# Reading an antibody interface on the S23 ribosomal protein

The antibody Fv in this series covers a largely helical patch of the bacterial S23 ribosomal protein, where a stretch near the N-terminus lies beside one near the C-terminus. The surface mixes hydrophobic side chains with charged lysine and glutamate.

The target sequence: MLYKKILVWGKSHQLTLEVYKLTKLFPKEELFGIVSQIRRASSSVPANIVEGNSRGTVKEYKQFLIQARGSLTETVYFLELSKDLGYIETNDFERLYNLATEVGKMLNSLII

The starting Fv: VH: QITLKESGPTLVKPTQTLTLTCTVSGFSLTYYLVHWIRQPPGKALEWLGVIYRSGDTEYNAAFMSRLTITKDNSKNQVVLTMNNMDPVDTATYYCARASLYNMPLDYWGQGTLVTVSS VL: DIQMTQSPSSLSASVGDRVTITCKASQDVLSFLAWYQQKPGKAPKLLIYDASTRFTGVPDRFSGSGYGTDFTFTISSLQPEDIATYFCQQDYDLPYTFGQGTKLEIK

The two are predicted to dock like this:
Amino acid sequence: MLYKKILVWGKSHQLTLEVYKLTKLFPKEELFGIVSQIRRASSSVPANIVEGNSRGTVKEYKQFLIQARGSLTETVYFLELSKDLGYIETNDFERLYNLATEVGKMLNSLII
Amino acid sequence: QITLKESGPTLVKPTQTLTLTCTVSGFSLTYYLVHWIRQPPGKALEWLGVIYRSGDTEYNAAFMSRLTITKDNSKNQVVLTMNNMDPVDTATYYCARASLYNMPLDYWGQGTLVTVSS
Amino acid sequence: DIQMTQSPSSLSASVGDRVTITCKASQDVLSFLAWYQQKPGKAPKLLIYDASTRFTGVPDRFSGSGYGTDFTFTISSLQPEDIATYFCQQDYDLPYTFGQGTKLEIK
């Protein structure tokens, strides 16, 4: 359904923007480490949703949503790592974890 | 200043077709969605349908056999057409906008009361 | 369709009071919940979206909270101009559905 596609894209875009905002404060030595990796993983979520929306079959569409879900899982891992390394505070981690959980629920609904 | 304004007939006879025009100002229909919502006297709001920036539409299943929503981006107009009107369709009709990525109905027209009566 | 149930249906309070209105969804809507103010003869005005985010220009005495199925709208200190009907709306799934409204009056 078109409405749900727009909704999940919007929330995943919001997550990506929050990741970019938080990682501006990371140590400069992480620019090509965690910063690069988490920004790529988070932006791949909405990018895969857009790619799936441009495909001509339901099967191809769902395959890109499964890829988006994989990128979302990777984003959550790097958020946890960033918290454990002390780069983000627990409150920021929980806020972004909750946003990622919302995106995950919507992706699962569209995949099934 | 963002505005939406509904216009069209205020009295329609049963079985006739209702046509309402939503004229928008202060934003572009190429970037925003427009919804139609109605409120029967003394009752809760009922969502009718939406037109996306692409021109694609989605309708409430309860009304979809009778509804058409179209738009003209260059005229800043969104048009609701509802066939086979019945006295139970008496309501105030609103258009409202939403952005593509944040979907609440942030600005509404003032509404127009449509009475369906012999 | 997702049913939205508001409580109470009407409420009378004094200027300065804290007012609380609740909204329950028949299924999980995550954070996709908005609150509107509607004065007699006027169009609804958006107050709160995403369950807790105030719309531009909305005074900070208006707030919202909740997640999933149970949501709360609060006016921290009631003002005379707050006389209106307030209603919730889920924007998680189409069709959009609205609470029946809470009519707020001042004693």

All structures and binding outcomes here are computed, and none is measured. Binder residues are marked VH or VL and numbered sequentially along each chain; unmarked residues belong to the target. Each mutant is made from the best design so far, called the reference, and compared with it.

## 1. What does VH D56L / VL L30F do?

VH Asp56 rests against target Leu2, and VL Leu30 against Glu102. The mutant is far less likely to bind, by the model, so the starting design remains the reference.

No reliable pose emerges. Removing the charge or crowding Glu102 with a ring could be responsible, but the two effects cannot be separated.

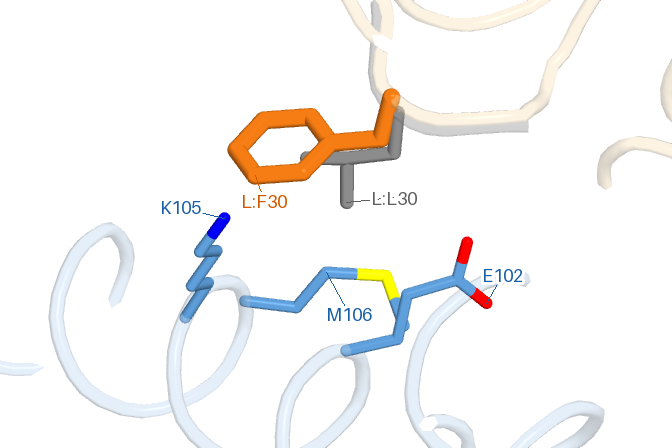
VL L30F is overlaid on the reference pose near Glu102, Lys105 and Met106, with the old side chain gray, the new one orange and target residues blue. These views use one predicted model apiece and draw its polar contacts as dashes; the text goes by what most predictions agree on, which may be fewer bonds.

## 2. How does VL Y96I compare?

VL Tyr96, in CDR-L3, lies against target Tyr3. The modelled interaction stays about the same, and the reference keeps its tyrosine.

The isoleucine only grazes Tyr3, while VL Tyr92 picks up packing against Lys4. That gain may offset the loss, or the other residues around Tyr3 may be enough.

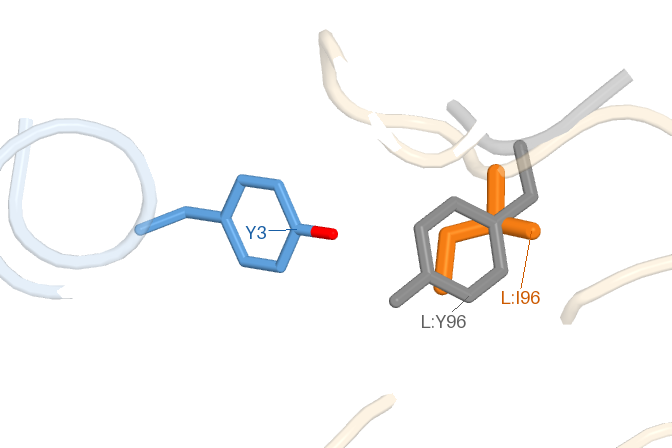
VL Y96I is shown beside target Tyr3.

## 3. What happens with VH L100Y / VL D93Y?

VH Leu100 touches target Ile6, and VL Asp93 sits against Lys4. The pair of tyrosines is predicted to weaken binding greatly and is dropped.

The model cannot place this mutant with confidence. A ring may be too bulky beside Ile6, and losing a negative charge next to a lysine may also hurt.

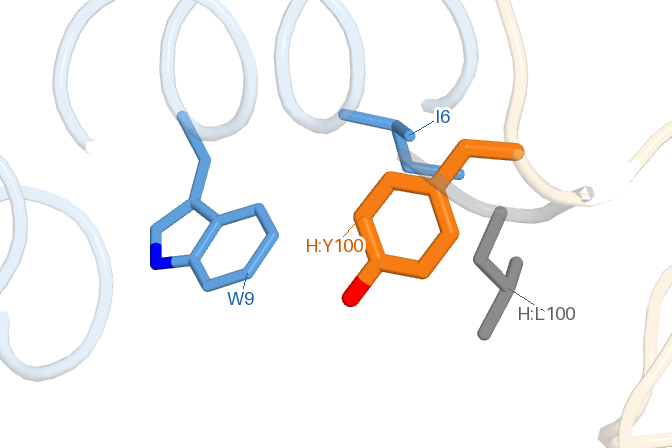
VH L100Y is laid onto the reference pose beside target Ile6 and Trp9.

## 4. What about VH L100I on its own?

The same CDR-H3 leucine, against target Ile6, now becomes its isomer. This mutation is expected to enhance affinity, and the mutant becomes the reference.

VH Ile100 leans on Trp9 instead. Isoleucine is similarly hydrophobic but branches closer to the backbone, a shape that probably fits this part of the helix better.

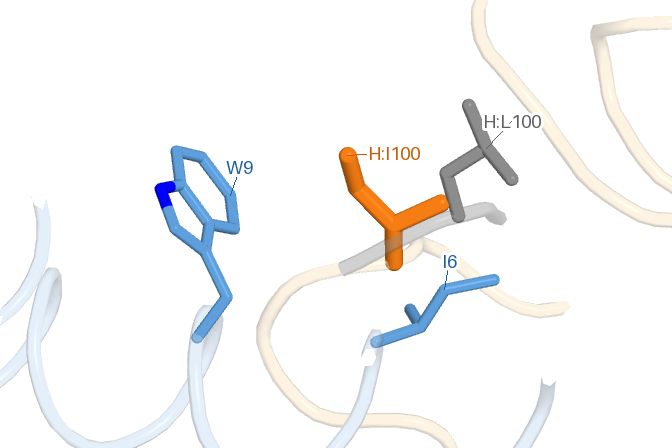
VH L100I appears with target Ile6 and Trp9.

## 5. Where does VH M103Y / VL Y92F lead?

VH Met103 nestles among target Tyr3, Ile6 and Leu7, while VL Tyr92 hydrogen-bonds to Lys4 through its backbone. The modelled interaction gets much weaker, and the reference stands.

VL Phe92 retains the backbone bond, but VH Tyr103 finds no stable contact. This suggests that a rigid ring cannot fill the space a flexible methionine does, although neither mutation is tested alone.

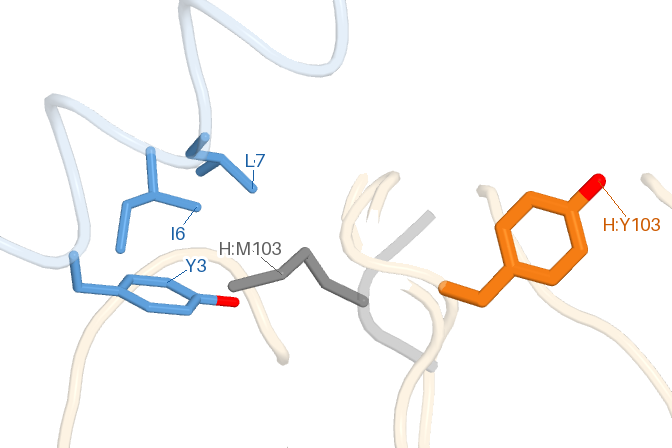
VH M103Y is shown with target Tyr3, Ile6 and Leu7.

## 6. What is the effect of VH E58M / VL L94W?

Both original residues meet target Tyr3: VH Glu58 hydrogen-bonds to its backbone, and VL Leu94 presses against it. By the model, this mutant is much less likely to bind, so neither mutation is kept.

There is no dependable pose to inspect. Methionine cannot reproduce the carboxylate's hydrogen bond, and tryptophan may crowd Tyr3; either could account for the result.

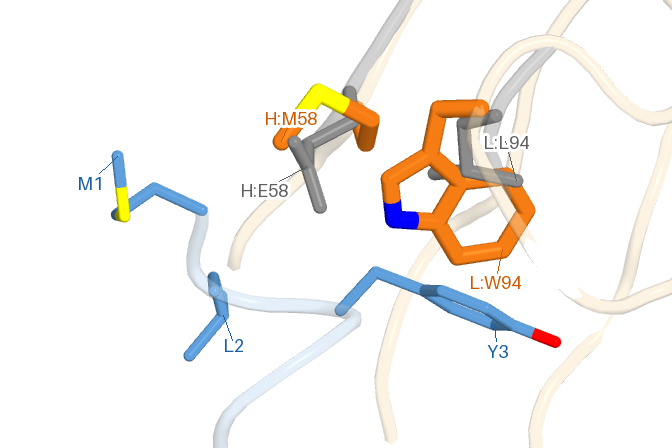
VH E58M / VL L94W is overlaid on the reference pose near target Met1, Leu2 and Tyr3.

## 7. How does VH Y101I / VL S31F fare?

VH Tyr101 lies against target Trp9 and His13. VL Ser31 hydrogen-bonds to Glu102 through both backbone and side chain. The mutations are expected to reduce affinity and are set aside.

VH Ile101 touches His13 and Gln14 but leaves Trp9, and VL Phe31 trades the hydrogen bonds for packing against Leu99 and Glu102. Elsewhere, VL Tyr67 gains a hydrogen bond to Glu102, while VH Met103 loses Leu7. The new contacts apparently do not repay the lost ones.

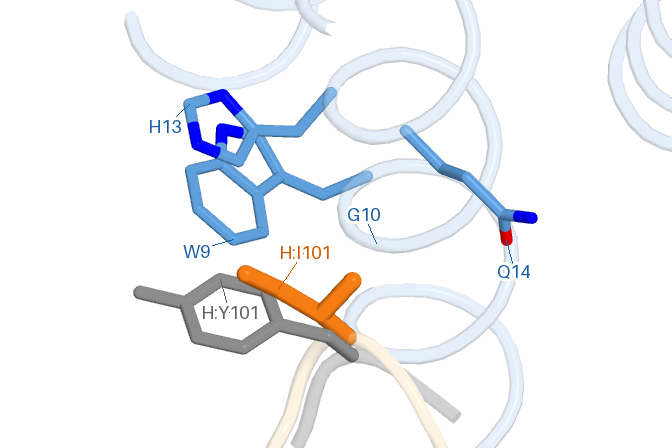
VH Y101I is drawn with target Trp9, Gly10, His13 and Gln14.

## 8. What comes of VH Y31S / VH P104A?

Neither VH Tyr31 in CDR-H1 nor VH Pro104 in CDR-H3 has a lasting contact with the target. Together, the mutations are predicted to strengthen binding, and both enter the reference.

The new residues make no steady contact either, so contacts do not explain the gain. One possibility is that replacing proline lets CDR-H3 settle more comfortably, but the serine could matter just as much.

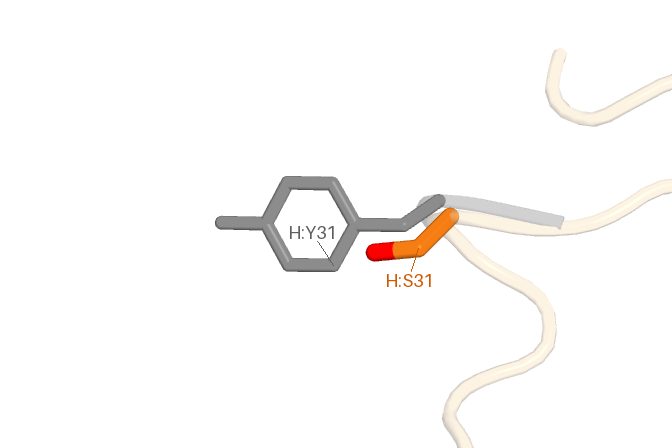
VH Y31S is shown with no target residue close enough to draw.

## 9. What does VH E58A do alone?

In the current reference, VH Glu58 only brushes target Leu2 and Tyr3. With alanine, predicted binding weakens sharply, and the glutamate stays.

The mutant has no trustworthy pose. Such light contact hardly explains so large an effect, but this glutamate bonds to the Tyr3 backbone in the previous reference. It may help anchor the target's N-terminal end or support its own loop.

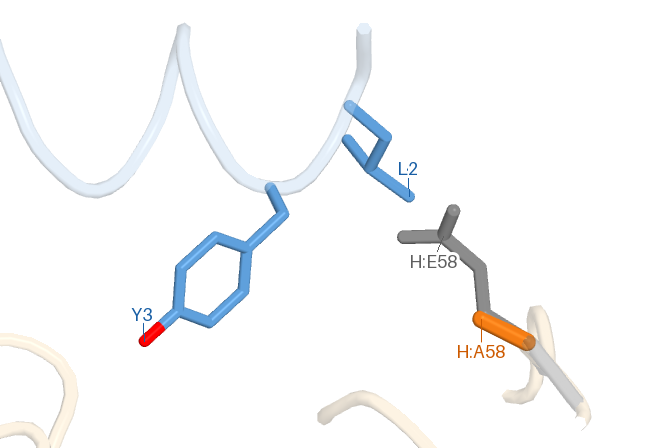
VH E58A is laid onto the reference pose next to target Leu2 and Tyr3.

## 10. How does the interface respond to VL F32V / VL L94F?

VL Phe32 spans target Leu7, Lys11 and Met106, and VL Leu94 adjoins Tyr3. The modelled interaction gets far weaker, leaving the reference unchanged.

The model settles on no convincing arrangement. Valine is probably too short to bridge the two target segments, while a ring at VL position 94 may crowd Tyr3, as suspected for tryptophan.

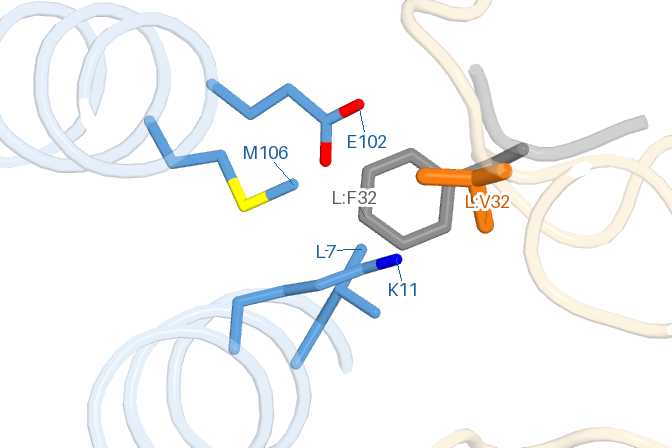
VL F32V appears with target Leu7, Lys11, Glu102 and Met106.

## 11. What about VL L30N / VL F32L?

VL Leu30 now touches target Glu102 and Lys105, and VL Phe32 still meets Leu7, Lys11 and Met106. This pair is expected to reduce affinity greatly and is not carried forward.

VL Asn30 keeps Glu102 but loses Lys105, and VL Leu32 keeps Leu7 and Lys11 but loses Met106. Both changes seem to loosen the hold of CDR-L1 on the C-terminal helix.

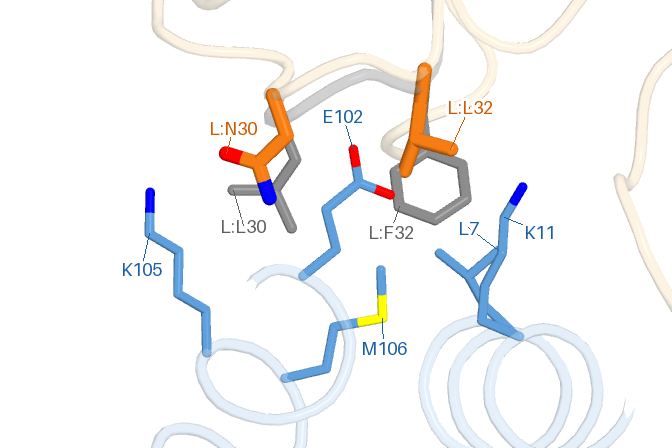
VL L30N / VL F32L is shown with target Leu7, Lys11, Glu102, Lys105 and Met106.

## 12. What happens with VH Y52H / VL D91Y?

VH Tyr52 rests on target Leu2 and Ile6, while the backbone of VL Asp91 hydrogen-bonds to Tyr3. The mutant is more likely to bind, by the model, and takes over as the reference.

VH His52 touches only Leu2, VL Tyr91 preserves the backbone bond, and VL Leu30 gains contact with Met106. A backbone bond can survive a change of side chain, and a subtle repacking may help, but the contacts do not reveal which mutation deserves credit.

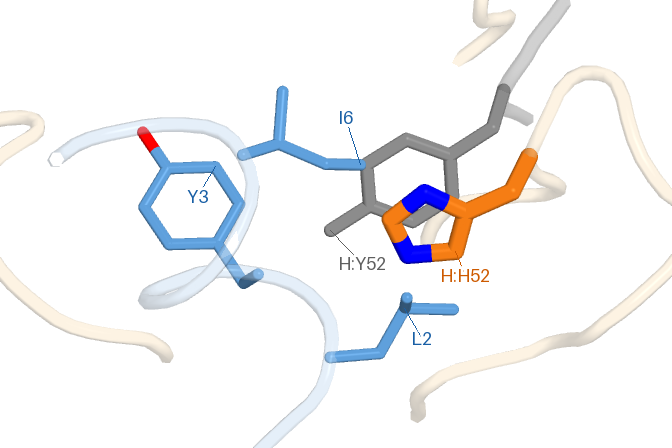
VH Y52H is drawn beside target Leu2, Tyr3 and Ile6.

## 13. How does VH Y101L / VL L30Y compare?

VH Tyr101 contacts target Trp9 and His13, and VL Leu30 sits against Glu102 and Met106. The modelled interaction gets weaker, so the reference holds.

VH Leu101 keeps both partners, while VL Tyr30 retains Glu102 and exchanges Met106 for Lys105. The cost may lie in losing that methionine contact, or in leucine matching the rings of Trp9 and His13 less well than tyrosine does.

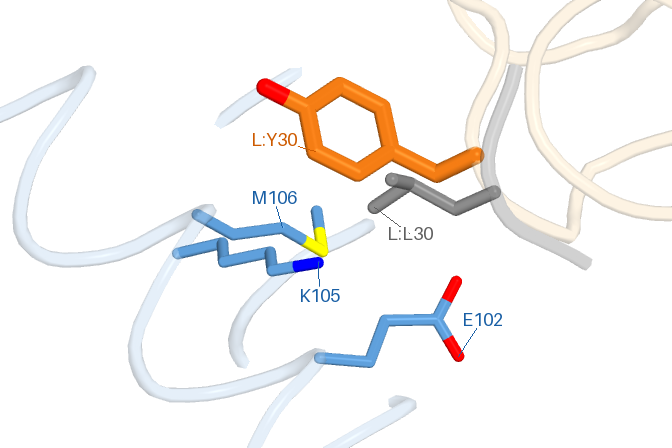
VL L30Y appears with target Glu102, Lys105 and Met106.

## 14. What is the effect of VL D50Q?

VL Asp50, in CDR-L2, forms a salt bridge with target Lys11. Glutamine is predicted to weaken binding and is not adopted.

VL Gln50 still hydrogen-bonds to Lys11. VH His52 picks up Ile6, but VL Leu30 loses its packing with Met106, as does VL Tyr92 with Lys4. A neutral amide is probably a poorer partner for lysine than a charged carboxylate.

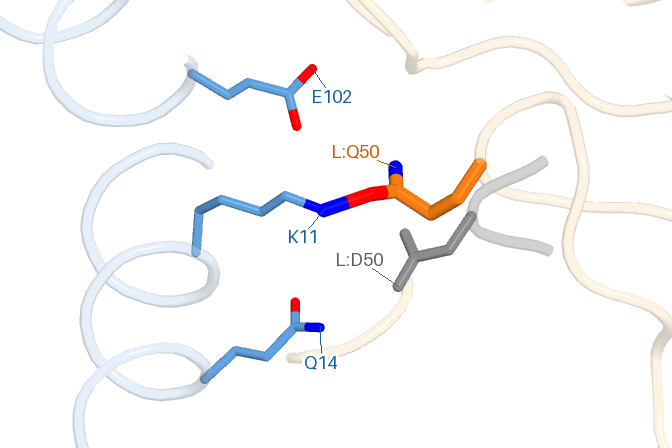
VL D50Q is shown near target Lys11, Gln14 and Glu102.

## 15. Where does VH E58A / VL D50P lead?

In this reference, VH Glu58 hydrogen-bonds to the backbone of target Tyr3, and VL Asp50 pairs with Lys11. The mutant is far less likely to bind, by the model, and is discarded.

The Fv adopts a different pose, with VH Ala58 just grazing Ile6 and VL Pro50 against Gln14. Losing both acidic anchors plausibly lets it shift. Since VH E58A is very costly alone in mutant 9, proline's share is unclear.

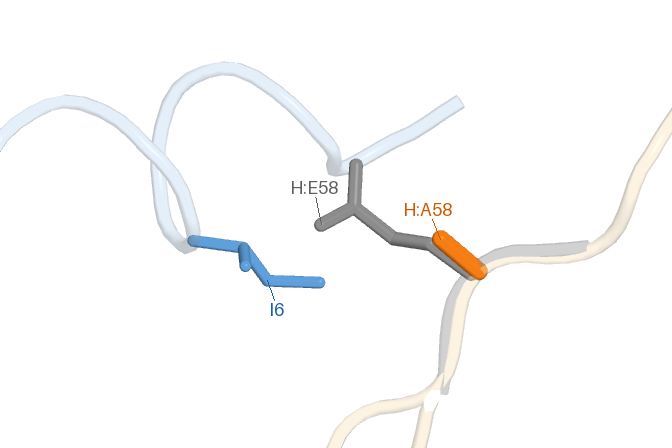
VH E58A is shown near target Ile6, with the reference binder laid onto the mutant's pose.

## What the target wants from a binder

The best design is mutant 12, carrying VH Y31S/Y52H/L100I/P104A and VL D91Y. Its interface is confidently predicted, and by the model it is far more likely to bind than the start.

Its sequence: VH: QITLKESGPTLVKPTQTLTLTCTVSGFSLTSYLVHWIRQPPGKALEWLGVIHRSGDTEYNAAFMSRLTITKDNSKNQVVLTMNNMDPVDTATYYCARASIYNMALDYWGQGTLVTVSS VL: DIQMTQSPSSLSASVGDRVTITCKASQDVLSFLAWYQQKPGKAPKLLIYDASTRFTGVPDRFSGSGYGTDFTFTISSLQPEDIATYFCQQYYDLPYTFGQGTKLEIK

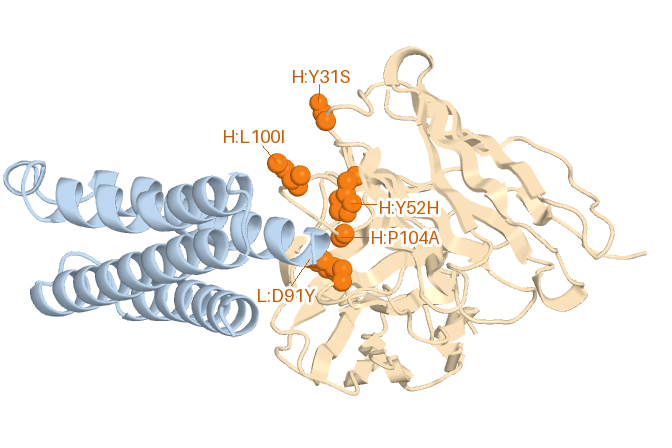
The final complex shows the target in pale blue and the binder in pale orange, with side chains that differ from the start as orange spheres.

The predictions favor closely fitted hydrophobic side chains along the N-terminal helix: a branched VH Ile100 against Ile6 and Trp9, an aromatic VH Tyr101 against Trp9 and His13, and a flexible VH Met103 among Tyr3, Ile6 and Leu7. The ring of VL Phe32 bridges to the C-terminal helix, where VL Leu30 meets Met106. Among these positions, only VH 100 is tested alone.

They also favor polar anchors around that core. Single mutations support acidic residues at VH 58, for the Tyr3 backbone, and VL 50, for Lys11. In the final model, VL Asp93 forms a salt bridge with Lys4, and the small VL Ser31 hydrogen-bonds to Lys11 and Glu102.

VL 96 tolerates isoleucine, and positions without steady contacts can still matter. The predictions argue against removing the acidic anchors and, less certainly because the mutations come in pairs, against shrinking VL Phe32, replacing the ring at VH 101, or adding rings at VH 100 and 103 or VL 30, 31, 93 and 94.